# Editing a nanobody against an Asticcacaulis plasmid stabilization protein

Target, a plasmid stabilization protein from unclassified Asticcacaulis: MRVSLSAQAETSLEQIGDYIAQDSPRQAMIFIRKLRKAALALGNHPKAYPLIPRYEKYGHRRKPYGSYVIIYTVDGDHVVIDAILHSAQDYEILLFPNA

Starting nanobody (VHH), numbered sequentially along the chain: QVQLQESGGGLVQAGGSLRLSCAASGTIDNIYTTGWYRQAPGKEREFVAAITIFGRTNYADSVKGRFTISRDNAKNTVYLQMNSLKPEDTAVYYCAVSKLNAASPGTTRYWGQGTQVTVSS

Structure prediction before any mutation:
Amino acid sequence: MRVSLSAQAETSLEQIGDYIAQDSPRQAMIFIRKLRKAALALGNHPKAYPLIPRYEKYGHRRKPYGSYVIIYTVDGDHVVIDAILHSAQDYEILLFPNA
Amino acid sequence: QVQLQESGGGLVQAGGSLRLSCAASGTIDNIYTTGWYRQAPGKEREFVAAITIFGRTNYADSVKGRFTISRDNAKNTVYLQMNSLKPEDTAVYYCAVSKLNAASPGTTRYWGQGTQVTVSS
Repeated sequence: MRVSLSAQAETSLEQIGDYIAQDSPRQAMIFIRKLRKAALALGNHPKAYPLIPRYEKYGHRRKPYGSYVIIYTVDGDHVVIDAILHSAQDYEILLFPNA
Repeated sequence: QVQLQESGGGLVQAGGSLRLSCAASGTIDNIYTTGWYRQAPGKEREFVAAITIFGRTNYADSVKGRFTISRDNAKNTVYLQMNSLKPEDTAVYYCAVSKLNAASPGTTRYWGQGTQVTVSS
């Protein structure tokens, strides 16, 4: 199944990379390549990770990756990477208004 | 870092319509949610409607079916179309956005200055 990163997901990768690069540009590059690869690999098993509890009707799924979570949707015949967020973010309030 | 400019408020008779606009400028990357809130005299600010970056919407029960929130990404503007207005809709309407940095926890909310909506009987 095809996988695409939303503009927001690309911005998230840049922000995470910039944060790590303050200590180690090399580790930032390695981590971002692995994180992008993990996100793109969701096309192989698009429904492997659960829908976000209490918000299942909106179709967002979450895959943990280190200190981050990959938020994605299966949209017809492809996977959209909606966002990549720090695991401590209250992402539900940002993704589901009035939640 | 983000500036929000509301417009479109005014005086309208009951049953009428208004369209509010919220134009965002400055550092607008990473805005995940835009919402409208309102505050009537002597009452607490209340949620009216919100739209996410994915186009999903939610409405307060009191406005469902009458109000519609939408987004024009080319103009970085969110609209609130208010139809079938009632005197109870009289309030100052505020636009707000929620931003985050993906590398760390925490969000920042930015508010507009508000626009007055007055619905006369």

All structures and binding effects described here are computed, and none has been measured.

## 1. Y32F

Q: In the starting binder, our first reference, Y32 of CDR1 rests against target Q8 and L85. Is Y32F predicted to sacrifice binding strength?

A: Yes, predicted strength is sacrificed, and the reference stays. The variant has no reliable pose, so its contacts cannot be read. The edit removes only a hydroxyl, which suggests that this group matters.

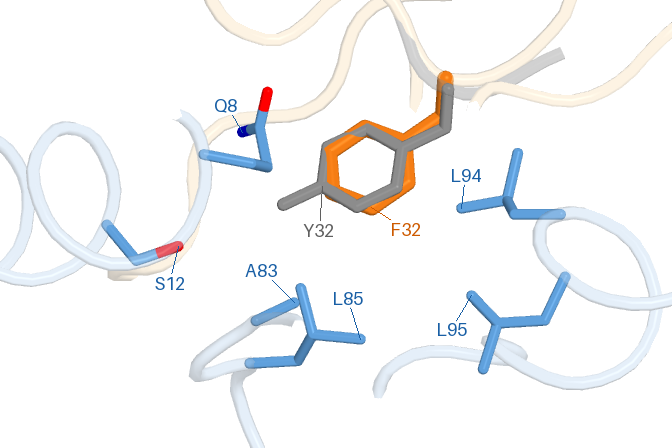
Y32F near target Q8 and L85, with the old side chain in gray, the new one in orange and target residues in blue. These views use one predicted model apiece and draw its polar contacts as dashes; some don't hold up in repeat predictions, and the text doesn't count them.

## 2. A50Y

Q: Binder A50, in CDR2, touches target P97. Does A50Y strengthen predicted binding?

A: No, predicted binding gets weaker, and A50 is kept. The complex cannot be modelled with confidence. A tyrosine ring may be too bulky for the space beside the proline.

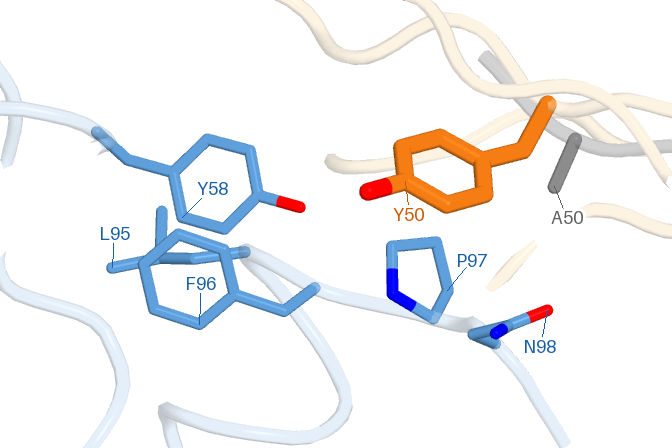
A50Y near target F96, P97 and N98.

## 3. A103S

Q: Binder A103, in CDR3, lies against target Y19. Does the A103S variant show enhanced predicted affinity over the reference?

A: No, it is greatly diminished, and the edit is dropped. No dependable pose emerges. One possibility is that a polar hydroxyl suits the aromatic surface less well than alanine's methyl group.

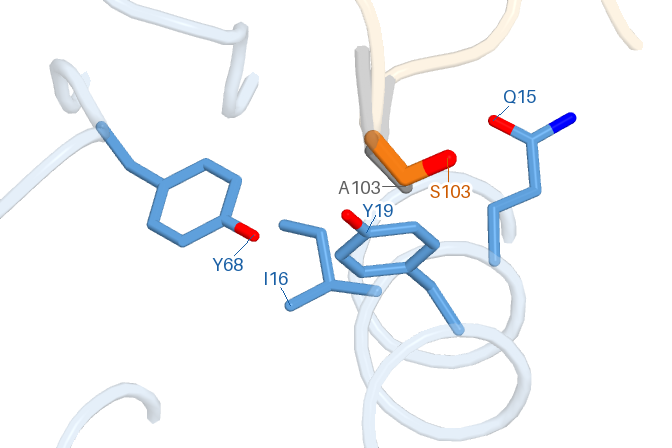
A103S near target I16 and Y19.

## 4. T52V

Q: Binder T52, in CDR2, contacts target L95 and P97. Is the T52V variant a stronger predicted binder than the reference?

A: No, it is about equivalent, so T52 stays. Valine has nearly the same shape and touches the same residues. Binder R56 trades a hydrogen bond to the target's Y58 backbone for one to the L95 backbone, and binder N58 stops packing against P97. The threonine hydroxyl seems to contribute little in this design.

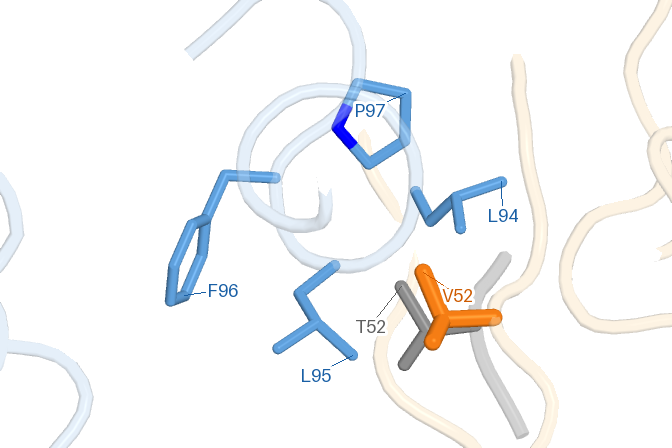
T52V near target L95 and P97.

## 5. L100I

Q: Binder L100, in CDR3, nestles against target L85, Q89 and L94. Quick check on L100I: predicted gain, loss or wash?

A: A predicted gain, and the variant becomes the reference. Isoleucine keeps the same partners, while binder T52 gains a hydrogen bond to the target's L95 backbone and binder N58 reaches target N98. Branching closer to the main chain may seat the binder better on this largely hydrophobic patch.

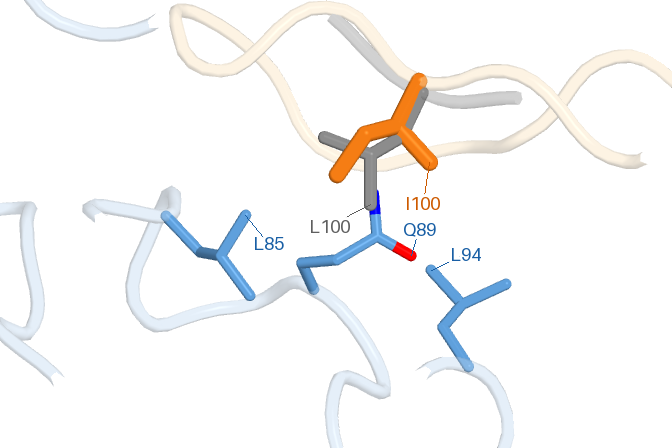
L100I near target L85, Q89 and L94.

## 6. I53Q

Q: Binder I53, in CDR2, now leans on target L95. Is I53Q expected to sacrifice binding strength?

A: Yes, predicted strength falls, and I53 is retained. Glutamine touches and hydrogen-bonds to target Q8 instead. Binder T33 and T52 lose their bonds to the target backbone at L94 and L95, and T52 no longer packs against L95. The new polar contact apparently does not repay that loosened grip.

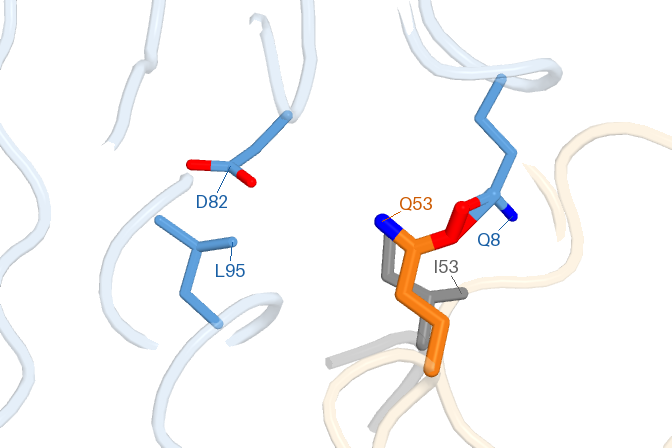
I53Q near target Q8 and L95.

## 7. F54Y

Q: Binder F54, in CDR2, sits against target H60, D82 and L95. Does F54Y strengthen modelled binding?

A: No, modelled binding gets much weaker, and the reference stands. Tyrosine hydrogen-bonds to the D82 backbone but leaves H60. Binder Y32 and P105 gain contacts, yet binder T52 loses its bond to target L95, I53 leaves L95, and T107 leaves target L94. Accommodating the hydroxyl probably shifts the ring and its neighbours out of a better arrangement.

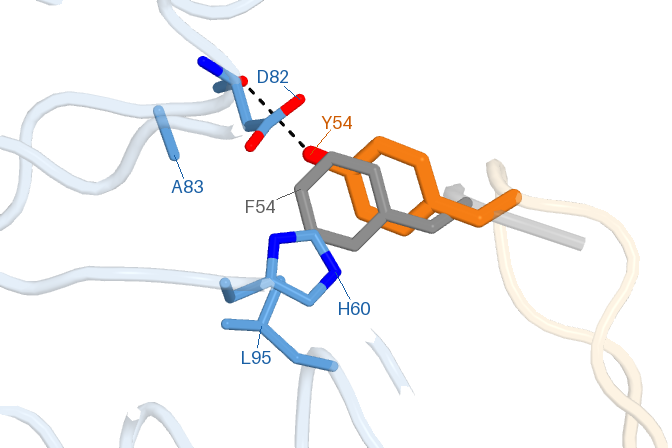
F54Y near target H60, D82 and L95.

## 8. T33M+T52N+K99Y

Q: Binder T33, in CDR1, hydrogen-bonds to the backbone of target L94. Binder T52 bonds to the L95 backbone and touches L95 and P97, while binder K99, in CDR3, has no lasting target contact. Does T33M+T52N+K99Y show enhanced predicted affinity over the reference?

A: Yes, it is enhanced, and all three edits enter the reference. M33 lies against target L94 and P97, N52 bonds to the backbone of L94 and L95 while still touching P97, and Y99 bonds to target Q15. Binder R56 also swaps its bond to the target's Y58 backbone for one to L95, though binder I53 and T107 lose some packing. Hydrophobic cover combined with backbone bonding plausibly suits this stretch, but no single edit can be credited.

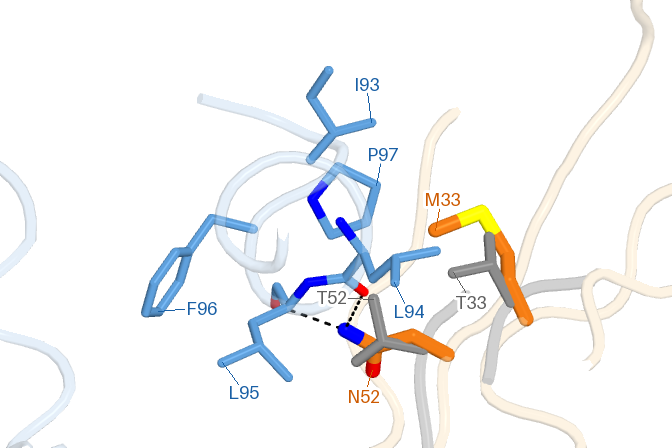
T52N and T33M near target L94, L95 and P97.

## 9. G106S

Q: Binder G106, in CDR3, hydrogen-bonds through its backbone to target Q89. Is the G106S variant predicted to be a stronger binder than the reference?

A: No, the prediction is weaker, so glycine stays. Serine keeps the bond and binder S104 adds another to Q89, but binder P105 loses its hold on target H86, A88 and Q89. The loop may need glycine's backbone freedom to position that proline.

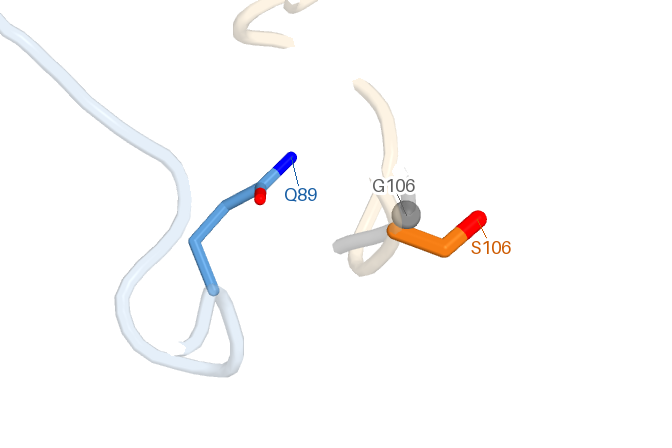
G106S near target Q89.

## 10. A102Y

Q: Binder A102, in CDR3, tucks against target S12 and I16, and its backbone hydrogen-bonds to Q15 and to the H86 backbone. What is the predicted effect of A102Y: gain, loss or wash?

A: A large predicted loss, and the edit is discarded. Tyrosine reaches target Q15, I16, Y19 and Y68 and bonds to the I84 backbone, but the original backbone bonds vanish. Binder N30, Y32 and M33 also lose contacts. The large ring probably keeps the loop from pairing closely with the target's strand.

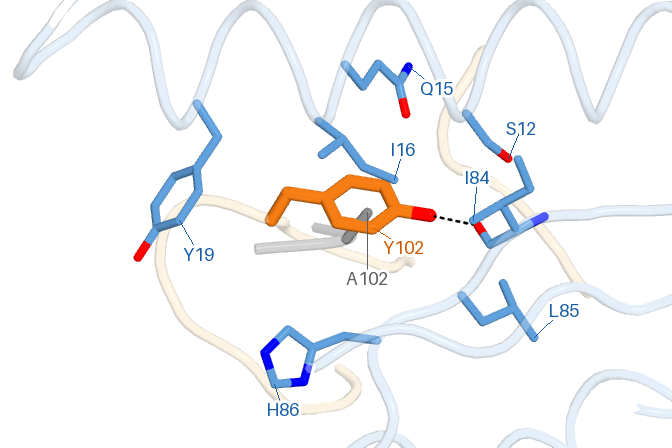
A102Y near target S12, Q15, I16 and H86, with the old binder laid onto the new pose.

## 11. N30S

Q: Binder N30, in CDR1, touches target T11 and hydrogen-bonds to S12 and Q15. Is N30S predicted to sacrifice binding strength?

A: No, predicted strength improves, making this the reference. Serine keeps only the Q15 bond, binder D29 comes to rest on target A7, and binder Y99 loses its bond to Q15. A smaller side chain may let CDR1 settle against the target helix, despite having fewer hydrogen bonds.

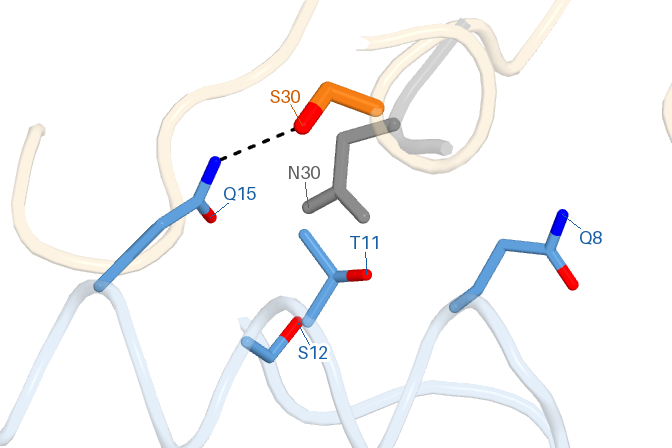
N30S near target T11, S12 and Q15.

## 12. S30T

Q: Binder S30 hydrogen-bonds to target Q15. Does S30T strengthen computed binding?

A: No, computed binding gets far weaker, and serine is kept. Threonine only grazes target T11 and Q15, the hydrogen bond is gone, and binder D29 leaves target A7. The added methyl likely crowds the helix or turns the hydroxyl away.

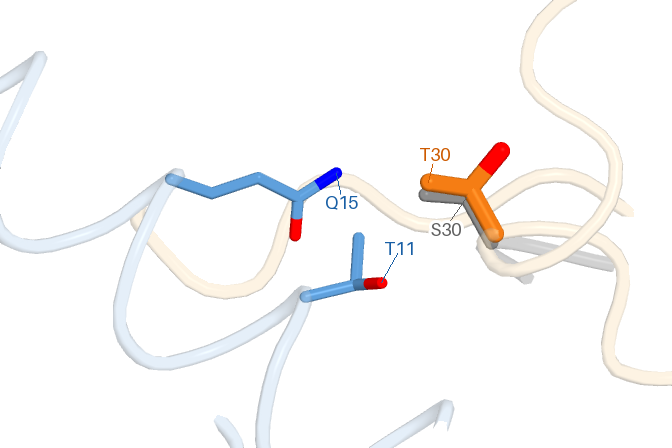
S30T near target T11 and Q15.

## 13. Y32L

Q: Binder Y32 now spans target Q8, A83, L85 and L94. Does the Y32L variant show enhanced predicted affinity over the reference?

A: No, it is sharply diminished, and Y32 remains. Leucine keeps Q8 and L94 but misses A83 and L85, while a bond to target Q89 passes from binder T107 to S104. Since phenylalanine also fared worse, the site seems to favor the whole tyrosine, both ring and hydroxyl.

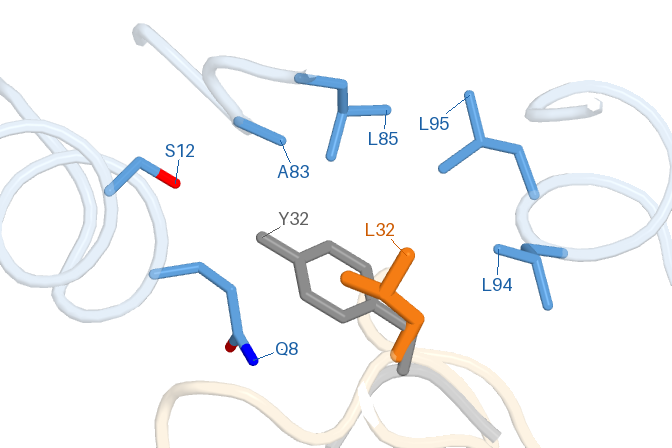
Y32L near target Q8, A83, L85 and L94.

## 14. R56T+T57S+A103V

Q: Binder R56, in CDR2, stretches across target Y58, H60, F96 and P97, hydrogen-bonding to H60 and the L95 backbone. Binder T57 has no persistent target contact, and binder A103 touches target Y19. Is R56T+T57S+A103V a stronger predicted binder than the reference?

A: No, it is predicted to be far weaker, and none of the edits is kept. The variant cannot be placed on the target with confidence. Threonine is probably too short to replace arginine's contacts, and valine may crowd Y19, but their effects cannot be separated.

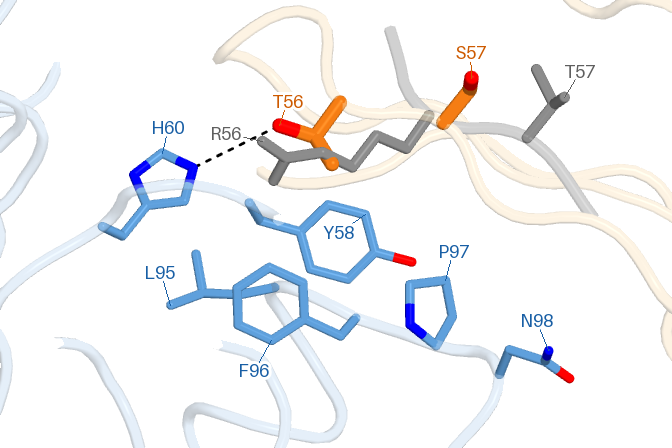
R56T and T57S near target Y58, H60, L95 and P97.

## 15. N52I

Q: Binder N52 hydrogen-bonds to the backbone of target L95 and touches P97. Is N52I a predicted gain, loss or wash?

A: A predicted loss, so N52 stays. Isoleucine lies against L95 and P97 but cannot make the side-chain hydrogen bond, and binder R56 stops packing against target H60. Valine was neutral earlier, when it replaced a threonine that had no such bond. The cost here may therefore come from giving up an established bond.

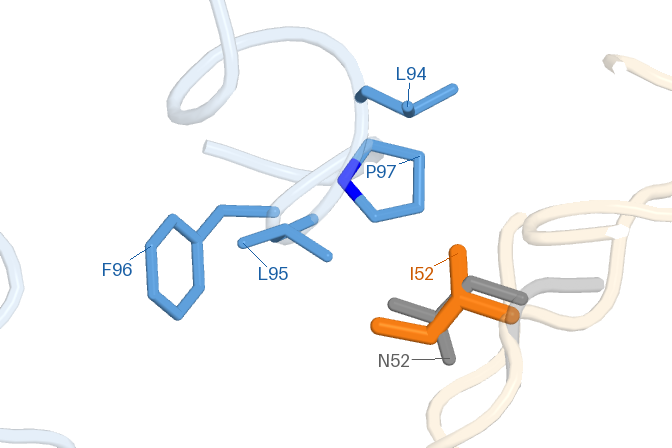
N52I near target L95 and P97.

## 16. N101L

Q: Binder N101, in CDR3, rests against target Q15. Is N101L expected to sacrifice binding strength?

A: Yes, a great deal of predicted strength is sacrificed, and the reference is unchanged. Leucine merely brushes target Q15 and Q89, while binder S104 gains a backbone bond to Q89. Asparagine may suit these polar surroundings or help shape the loop, but the contacts do not explain so large a drop.

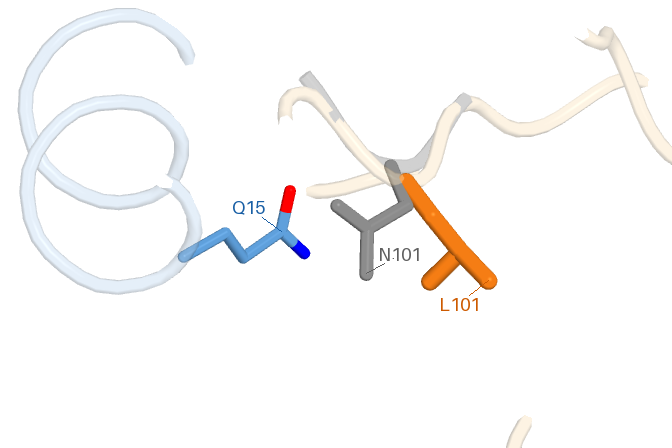
N101L near target Q15.

## What this target wants from a binder

The best design carries N30S+T33M+T52N+K99Y+L100I. It is predicted to bind far better than the start, with a confidently modelled interface.

Final sequence: QVQLQESGGGLVQAGGSLRLSCAASGTIDSIYMTGWYRQAPGKEREFVAAINIFGRTNYADSVKGRFTISRDNAKNTVYLQMNSLKPEDTAVYYCAVSYINAASPGTTRYWGQGTQVTVSS

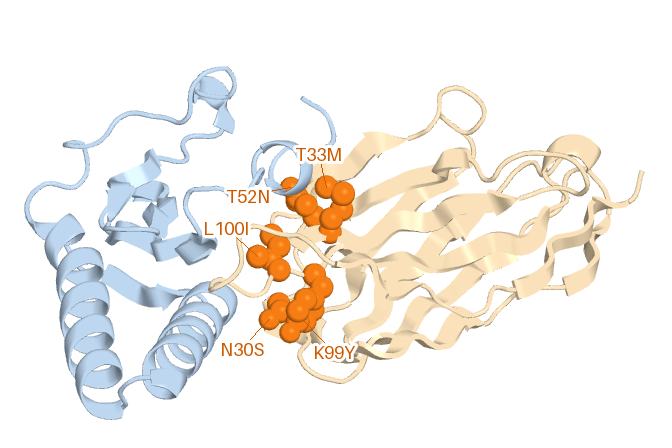
The whole final complex, with the target in pale blue, the binder in pale orange and side chains that differ from the start as orange spheres.

Along target L94 to P97, the predictions favor hydrophobic cover together with hydrogen bonds to the backbone. Binder M33 and I100 supply cover and N52, R56 and N58 supply bonds, although M33 and N52 were introduced only as a group with Y99. Nearby, the predictions prefer tyrosine at binder position 32, isoleucine at 53 and phenylalanine at 54.

Against the target helix bearing Q15, they favor small residues: serine at binder position 30, alanine at 102 and 103, and a polar asparagine at 101. The backbone of binder A102 pairs with target H86, while P105, G106 and T107 hold target Q89.

The predictions argue against adding bulk at binder positions 30, 50, 102 and 106, adding a hydroxyl at 54 or 103, and putting purely hydrophobic side chains in place of N52 or N101. A new hydrogen bond tends to be a poor trade when it displaces the contacts around it.